# Side-chain replacements in a nanobody against ribosomal protein L7ae

The target was the 50S ribosomal protein L7ae from Monoglobus, a member of a family of RNA-binding proteins.

Target sequence: MSDEKLLRFIGLAMKAGKLMLGDGRAVESIRAGKAKLVLISKDASDNTKKKYRNMCEYRNLKLLDIFSDRNEFGQCIGRDFAVVAAVEDDGFAKRIVELAERVDE

Its site was mostly helical, and the binder was a nanobody (VHH) of 119 residues.

Starting nanobody: QVQLAETGGGLVQPGGARTLSCAASESVESMLQMGWYRQAPGKPRELVAEIDIFGSTFYGDSLKGRFTISRDNAANTVNLQMNNLAPEDTALYYCNALGLRGGTLEEYWGQGTQVTVSS

This is the structural model for those sequences.
């Protein structure tokens, strides 16, 4: 289950200009070497998950399932929905991973 | 470098109230987020409350609505109002802040102020 603190912190990354939202911008961020972490909603299609898993593996980049559906993901960043986003800051990336690990515990 | 200083700790009786204040060496309006954490002996540090740059607040699960975080821009402080205190609230309370320095996220911590709730 998603943690409200995790989703709220992803919202801070968006407010800080460190979250590149959507398939087009996430791909651009990954290819440009700017992405530090890729976030994907739990209800992303198998094809979408496979696409980003492959892209992230080639670049030694972490892909994180945030355990939220696209509506919850979108709401935390001020959108109707979100399926994928790239985090472009090491500090945000590290803390998002730490928060996600605590949700699993 | 941002420096954070907590005040307002001390001994309080059960059912009592206390306000903790955190003074920042830079404007509290410039922080993406500020907040309070606490650590009781033998327990992990836990979130108490946080307030972001837009005034949105978030509270830890165990507080039962007894605590309120606020910013006082005139005093350049972030305050934690604690009501109906109980022995389980005994802990070292830390001020925390997140800011961007040179476009990179940085986290700052105070040294902590002790709150002890004892009959």
């Amino acid at each position: 289950m998603s943690d409200e603190k995790l989703l709220r912190f992803i919202g801070l990354a968006m407010k800080a200009g460190k979250l590149m939202l959507g398939d087009g911008r996430a791909v651009e961020s990954i290819r440009a070497g700017k992405a530090k972490l890729v976030l994907i909603s739990k209800d992303a299609s198998d094809n979408t998950k496979k696409k980003y898993r492959n892209m992230c593996e080639y670049r030694n980049l972490k892909l994180l399932d945030i355990f939220s559906d696209r509506n919850e993901f979108g709401q935390c960043i001020g959108r109707d929905f979100a399926v994928v986003a790239a985090v472009e800051d090491d500090g945000f990336a590290k803390r998002i991973v730490e928060l996600a690990e605590r949700v699993d515990e | 470098q941002v420096q954070l200083a907590e005040t307002g700790g001390g001994l309080v009786q059960p059912g009592g109230a206390r306000t903790l204040s955190c003074a920042a060496s830079e404007s509290v309006e410039s922080m993406l987020q500020m907040g309070w954490y606490r650590q009781a002996p033998g327990k992990p540090r836990e979130l108490v409350a946080e307030i972001d740059i837009f005034g949105s607040t978030f509270y830890g699960d165990s507080l039962k609505g007894r605590f309120t975080i606020s910013r006082d821009n005139a005093a350049n402080t972030v305050n934690l109002q604690m009501n109906n205190l109980a022995p389980e609230d005994t802990a070292l309370y830390y001020c925390n802040a997140l800011g961007l320095r040179g476009g990179t996220l940085e986290e700052y911590w105070g040294q902590g102020t002790q709150v002890t709730v004892s009959s």

Numbering runs sequentially along each chain, without an antibody scheme. On the target, helices supplied the basic K5, R8, K15 and R95 and the nonpolar F9, L12, A16, G91 and F92, while loops added K18 and D89. Every structure and binding effect described here was computed, and none was measured. Each step altered the current lead, the best design up to that point, and was compared with it.

## Step 1: T104H

T104, in the nanobody's CDR3, only grazed target D89. With histidine in its place, predicted affinity rose, and the variant became the current lead. H104 formed a hydrogen bond to D89, probably because the imidazole carries a donor farther from the backbone than threonine's hydroxyl can reach.

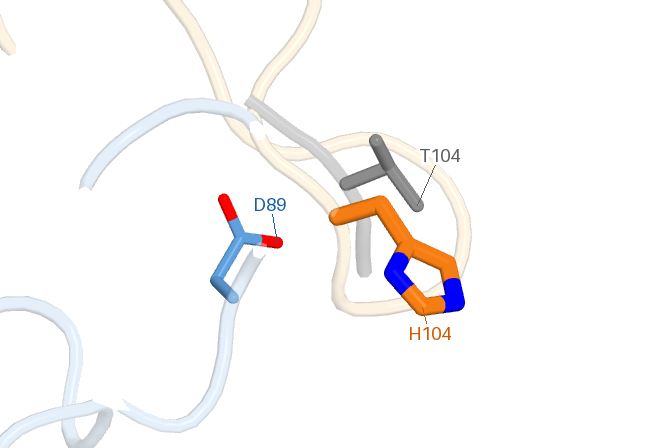
T104H beside target D89, with the old side chain in gray, the new one in orange and target residues in blue. The close-ups each come from a single predicted structure, whose polar contacts are dashed; only those that persist from model to model count as bonds in the text.

## Step 2: L98P

L98, near the start of CDR3, rested against target F9. Proline there was predicted to diminish binding sharply and was not kept. The complex could not be modelled reliably. Proline has less reach than leucine and lacks a backbone NH, so it may have both given up the contact and distorted the base of the loop.

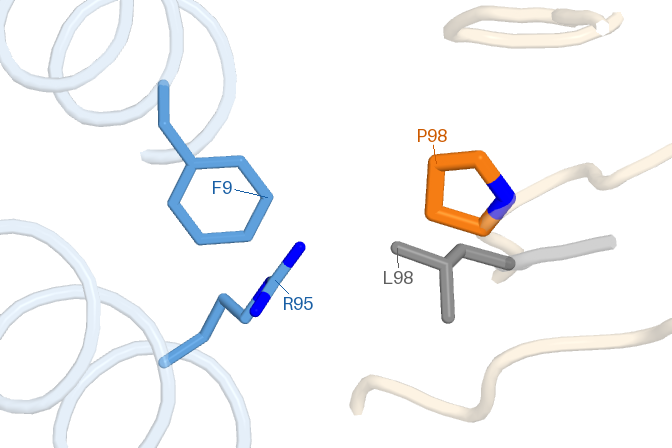
L98P with target F9 and R95.

## Step 3: L105V

In CDR3, L105 lay against target G91 and F92, and its backbone was hydrogen-bonded to target D89. Predicted affinity fell with valine, so leucine stayed. V105 touched G91 and R95 but lost F92 and the bond to D89. The whole nanobody shifted, its E50 trading target K5 for R8 and its L100 leaving target A16. Leucine's extra length seemed to help seat the binder.

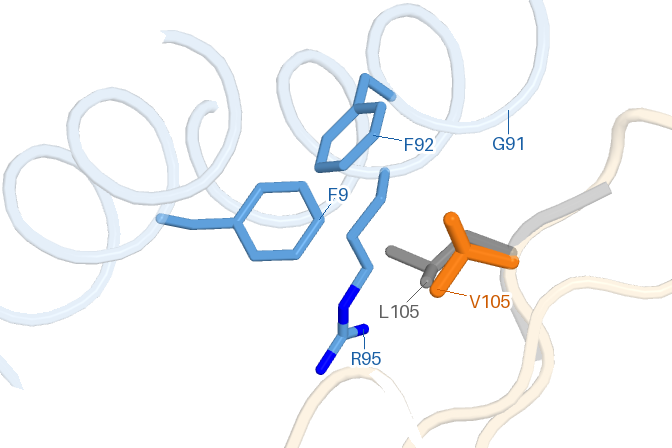
L105V with target F9, G91, F92 and R95, the old binder superposed on the new pose.

## Step 4: F54Y and F58D

Both replacements lay in the CDR2 region, where F54 covered target L12 and K15, and F58 leaned on target K5. Predicted affinity was essentially unchanged, and the current lead stood. Y54 kept the same partners, as expected of a similar ring, while D58 made a salt bridge to K5. An ionic contact may have substituted for a nonpolar one, though opposing effects of the two replacements could also have cancelled.

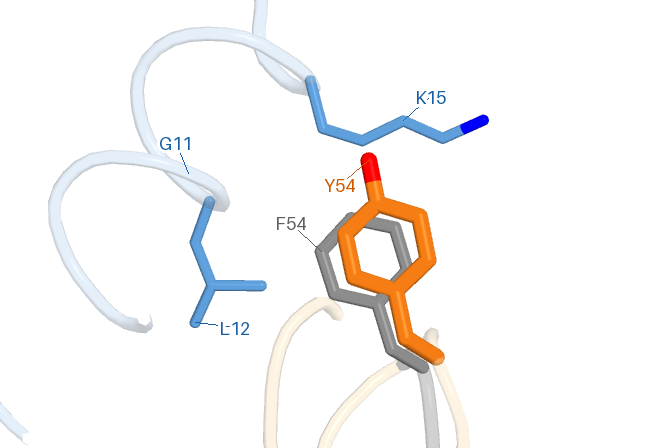
F54Y with target G11, L12 and K15.

## Step 5: F58R

The nanobody's F58, lying against target K5, was next changed to arginine. Predicted affinity fell steeply, and the replacement was dropped. No dependable pose emerged, but repulsion is a reasonable inference: a positive charge had been put beside K5, with target R8 nearby.

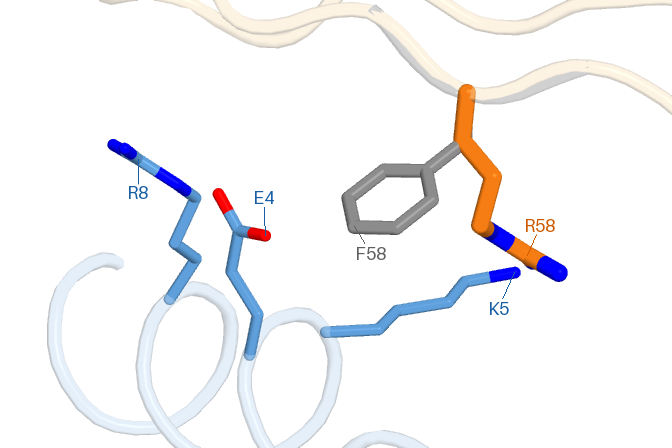
F58R with target E4, K5 and R8, the variant superposed on the earlier design's pose.

## Step 6: L32W and E50Q

L32 in CDR1 contacted target A16 and F92, and E50 in CDR2 formed a salt bridge with target K5. Together the replacements were predicted to diminish binding greatly, and neither was retained. The nanobody's placement became uncertain. Tryptophan may have crowded the nonpolar patch, and glutamine removed the charge that paired with K5, but the two effects could not be separated.

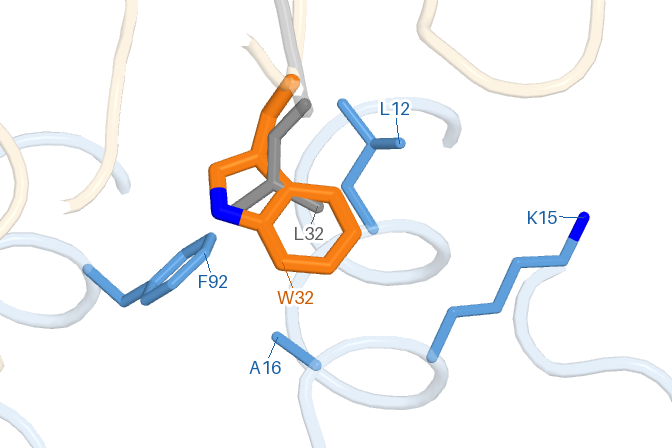
L32W with target L12, K15, A16 and F92.

## Step 7: I53N and L98V

I53 in CDR2 brushed target L12 and K15, while L98 in CDR3 sat against target F9. With asparagine and valine in these places, predicted affinity fell and the pair was set aside. Neither new residue held a consistent contact. Target L12 gained the nanobody's Q33 as a neighbour but lost its F54. Valine was plausibly too short to reach F9, although I53N may have shared in the decline.

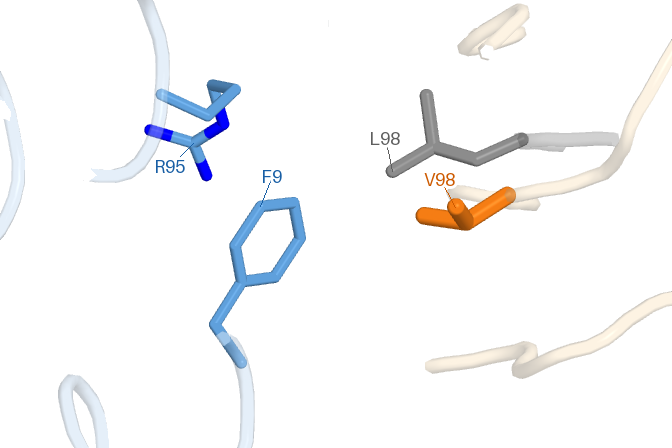
L98V with target F9 and R95.

## Step 8: L105W and E107Y

This step put aromatic rings in CDR3 at L105, which met target D89, G91 and F92, and at E107, which formed a salt bridge with target R95. A large fall in predicted affinity followed, leaving the current lead in place. There was no trustworthy pose to inspect. The indole may have been too bulky against the helix, and tyrosine could not preserve the ion pair; either might have mattered.

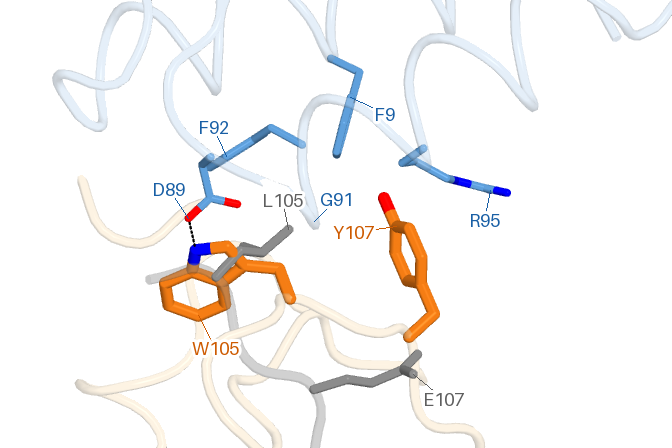
L105W and E107Y with target F9, D89, G91, F92 and R95.

## Step 9: E50Y

The nanobody's E50, the salt-bridge partner of target K5, was replaced on its own. Tyrosine was predicted to diminish binding and was not adopted. Y50 made only a glancing contact with target R8. Although the binder's F58 picked up target E4, its F54 and L100 lost target L12 and A16, respectively. Like step 6, this was consistent with a preference for an acid facing K5.

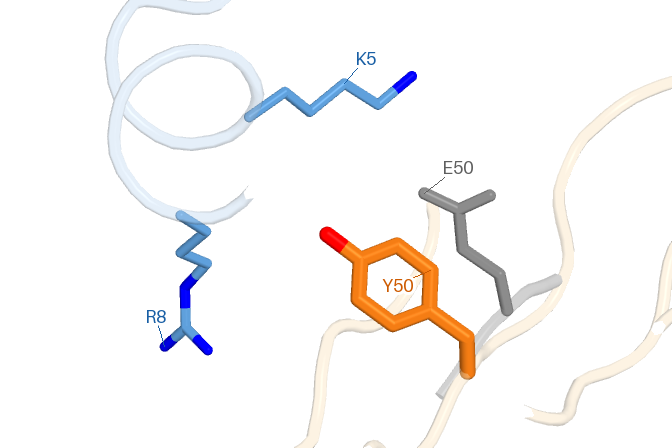
E50Y with target K5 and R8.

## Step 10: F58L and L100N

Leucine replaced F58, which adjoined target K5, and asparagine replaced CDR3's L100, which lay on target A16. Predicted affinity fell, so both were discarded. L58 still touched K5 and also reached target E4, but N100 found no lasting partner. The nanobody's Y37 gained a hydrogen bond to K5, while its L105 lost the one to target D89. A polar amide is a poor match for alanine's methyl group, though L100N was not tested alone.

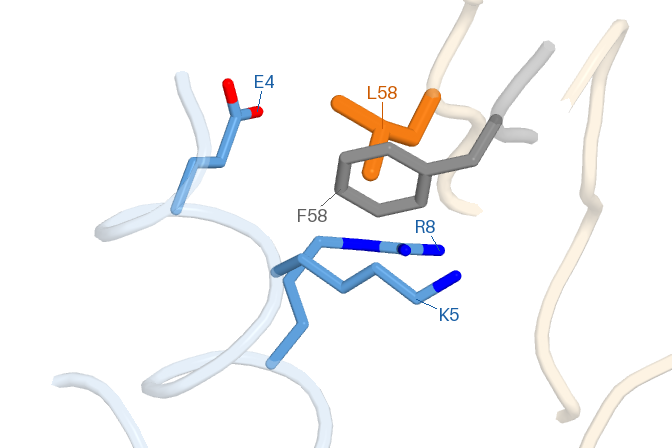
F58L with target E4, K5 and R8.

## Step 11: D52R and S56D

In CDR2, D52 sat against target L12 and S56 was hydrogen-bonded to target R8. The double replacement was predicted to diminish binding severely and went no further. No binding geometry could be assigned with confidence. Aspartate near R8 looked reasonable on charge alone, but arginine at 52 brought bulk and positive charge to a close contact on a basic helix. Which mattered more remained unresolved.

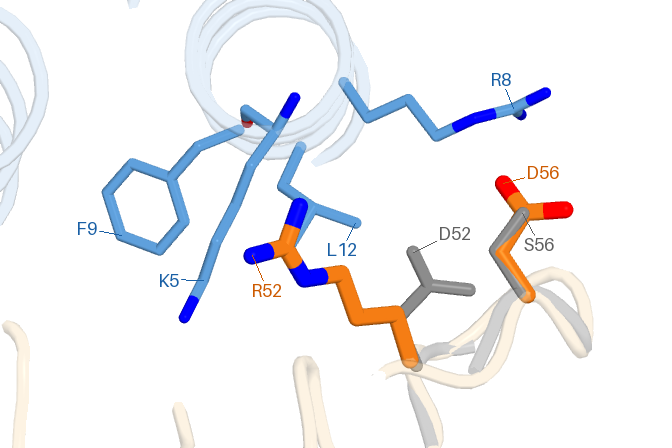
S56D and D52R with target K5, R8, F9 and L12, the variant superposed on the earlier design's pose.

## Step 12: L98E

Here glutamate replaced the nanobody's L98, the neighbour of target F9. Predicted affinity fell a long way, and leucine was kept. E98 did form a salt bridge with target R95, but the contact with F9 was gone. The ion pair apparently could not repay the loss of nonpolar packing and the cost of placing a carboxylate beside an aromatic ring.

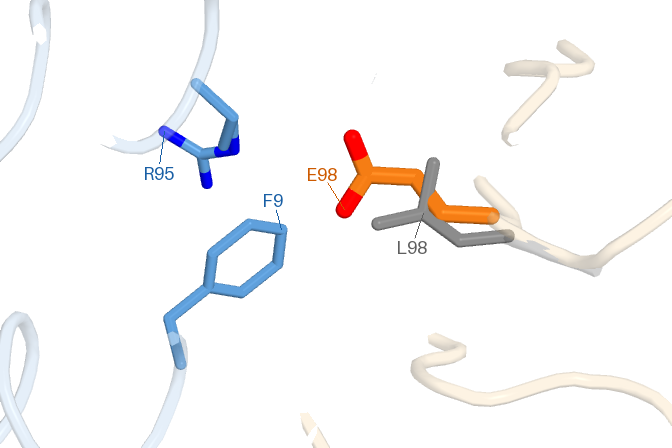
L98E with target F9 and R95.

## Step 13: S56R

The nanobody's S56, hydrogen-bonded to target R8, was changed to arginine. This was predicted to boost binding, and the variant became the current lead. R56 lay along R8 and hydrogen-bonded to its backbone, while the adjacent binder residue T57 gained a main-chain hydrogen bond to R8. The two positive charges were close, but arginines can stack, and the added packing and bonding presumably outweighed the repulsion.

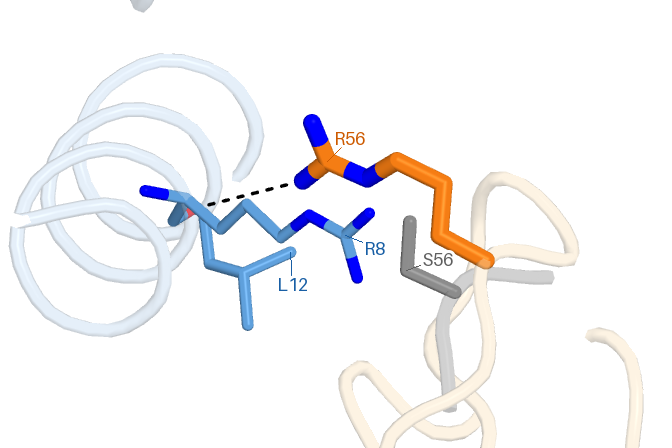
S56R with target R8 and L12.

## Step 14: L98I

In the current lead, L98 touched target R95 as well as F9. Its isomer isoleucine brought a fall in predicted affinity and was not carried forward. I98 only skimmed both residues. With hydrophobicity nearly the same, shape was the likely cause, since isoleucine branches next to the backbone and puts less bulk at its tip.

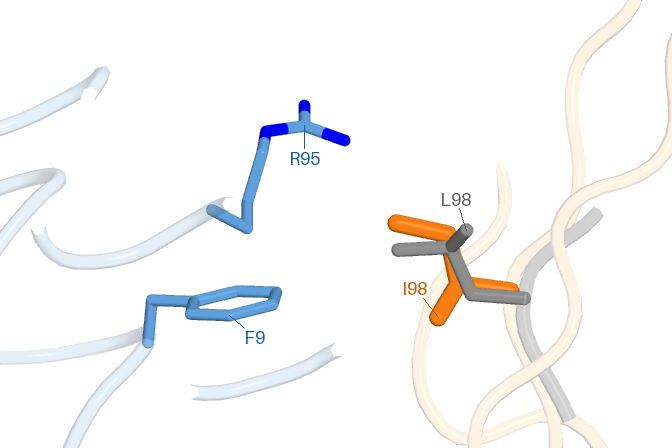
L98I with target F9 and R95.

## Step 15: F58D and L98F

Aspartate again replaced F58, beside target K5, now together with phenylalanine at L98, which met target F9 and R95. Predicted affinity rose, and both replacements entered the current lead. D58 made only marginal contact with K5, whereas F98 lay against F9 and R95. The nanobody's Q33 and L105 also closed onto F9, although its L32 left target A16 and its E107 lost the salt bridge to R95. Fuller packing around F9 is an attractive explanation, but neither replacement was tested alone, so the gain belonged to the pair.

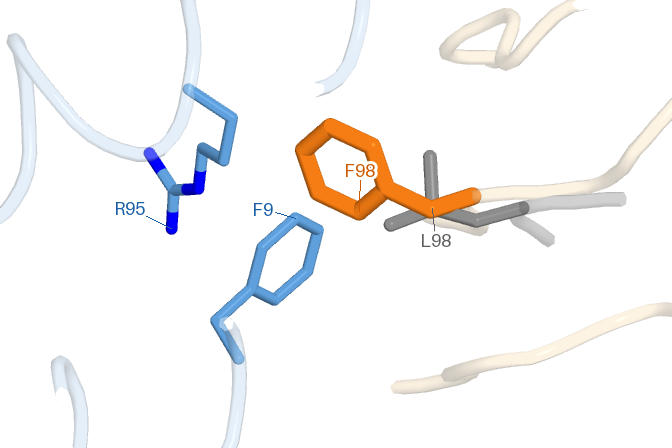
L98F with target F9 and R95.

## Step 16: R56V

The nanobody's R56, which ran along target R8 and bonded to its backbone, was changed to valine. Predicted affinity fell, and arginine stayed. V56 still touched R8 but could offer no side-chain hydrogen bond, and the bond from the binder's T57 disappeared too. Relieving the repulsion evidently did not compensate; as with serine, a short side chain seemed to engage R8 less fully.

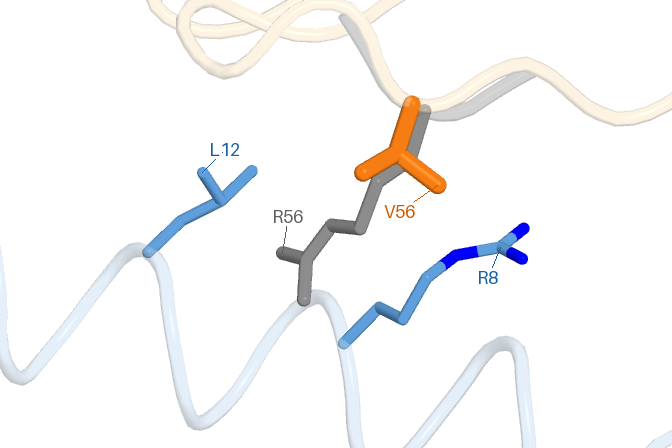
R56V with target R8 and L12.

## The final design

The best design was the one from step 15, carrying T104H, S56R, F58D and L98F. Its predicted affinity was far above that of the starting nanobody, and its interface was modelled with confidence.

Final nanobody: QVQLAETGGGLVQPGGARTLSCAASESVESMLQMGWYRQAPGKPRELVAEIDIFGRTDYGDSLKGRFTISRDNAANTVNLQMNNLAPEDTALYYCNAFGLRGGHLEEYWGQGTQVTVSS

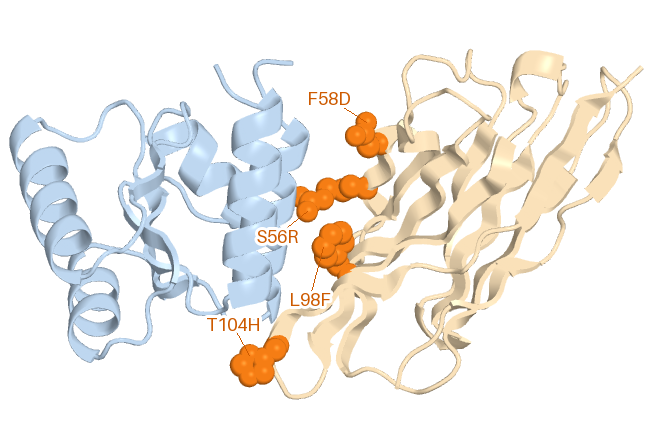
The whole final complex, with the target in pale blue, the binder in pale orange and the side chains that differ from the start as orange spheres.

## What this target wants from a binder

The predictions favored nonpolar coverage of target F9, F92, L12 and A16. Binder position 98 did best with leucine or, alongside D58, phenylalanine; proline, glutamate and the beta-branched side chains all appeared in poorer designs. Leucine suited position 105, against G91 and F92. Leucines at 32 and 100 and an aromatic ring at 54 completed the cover, though none was tested in isolation.

Around that patch, the predictions favored glutamate at binder position 50 for target K5, histidine at 104 for target D89, and arginine at 56 to lie along target R8 and reach its backbone. They argued against arginine at 58 and, less certainly because other replacements accompanied them, against arginine at 52 and tryptophan at 32 or 105. Charge alone was an unreliable guide: a new salt bridge did not rescue lost packing at F9, while a well-placed arginine was favored even beside another arginine.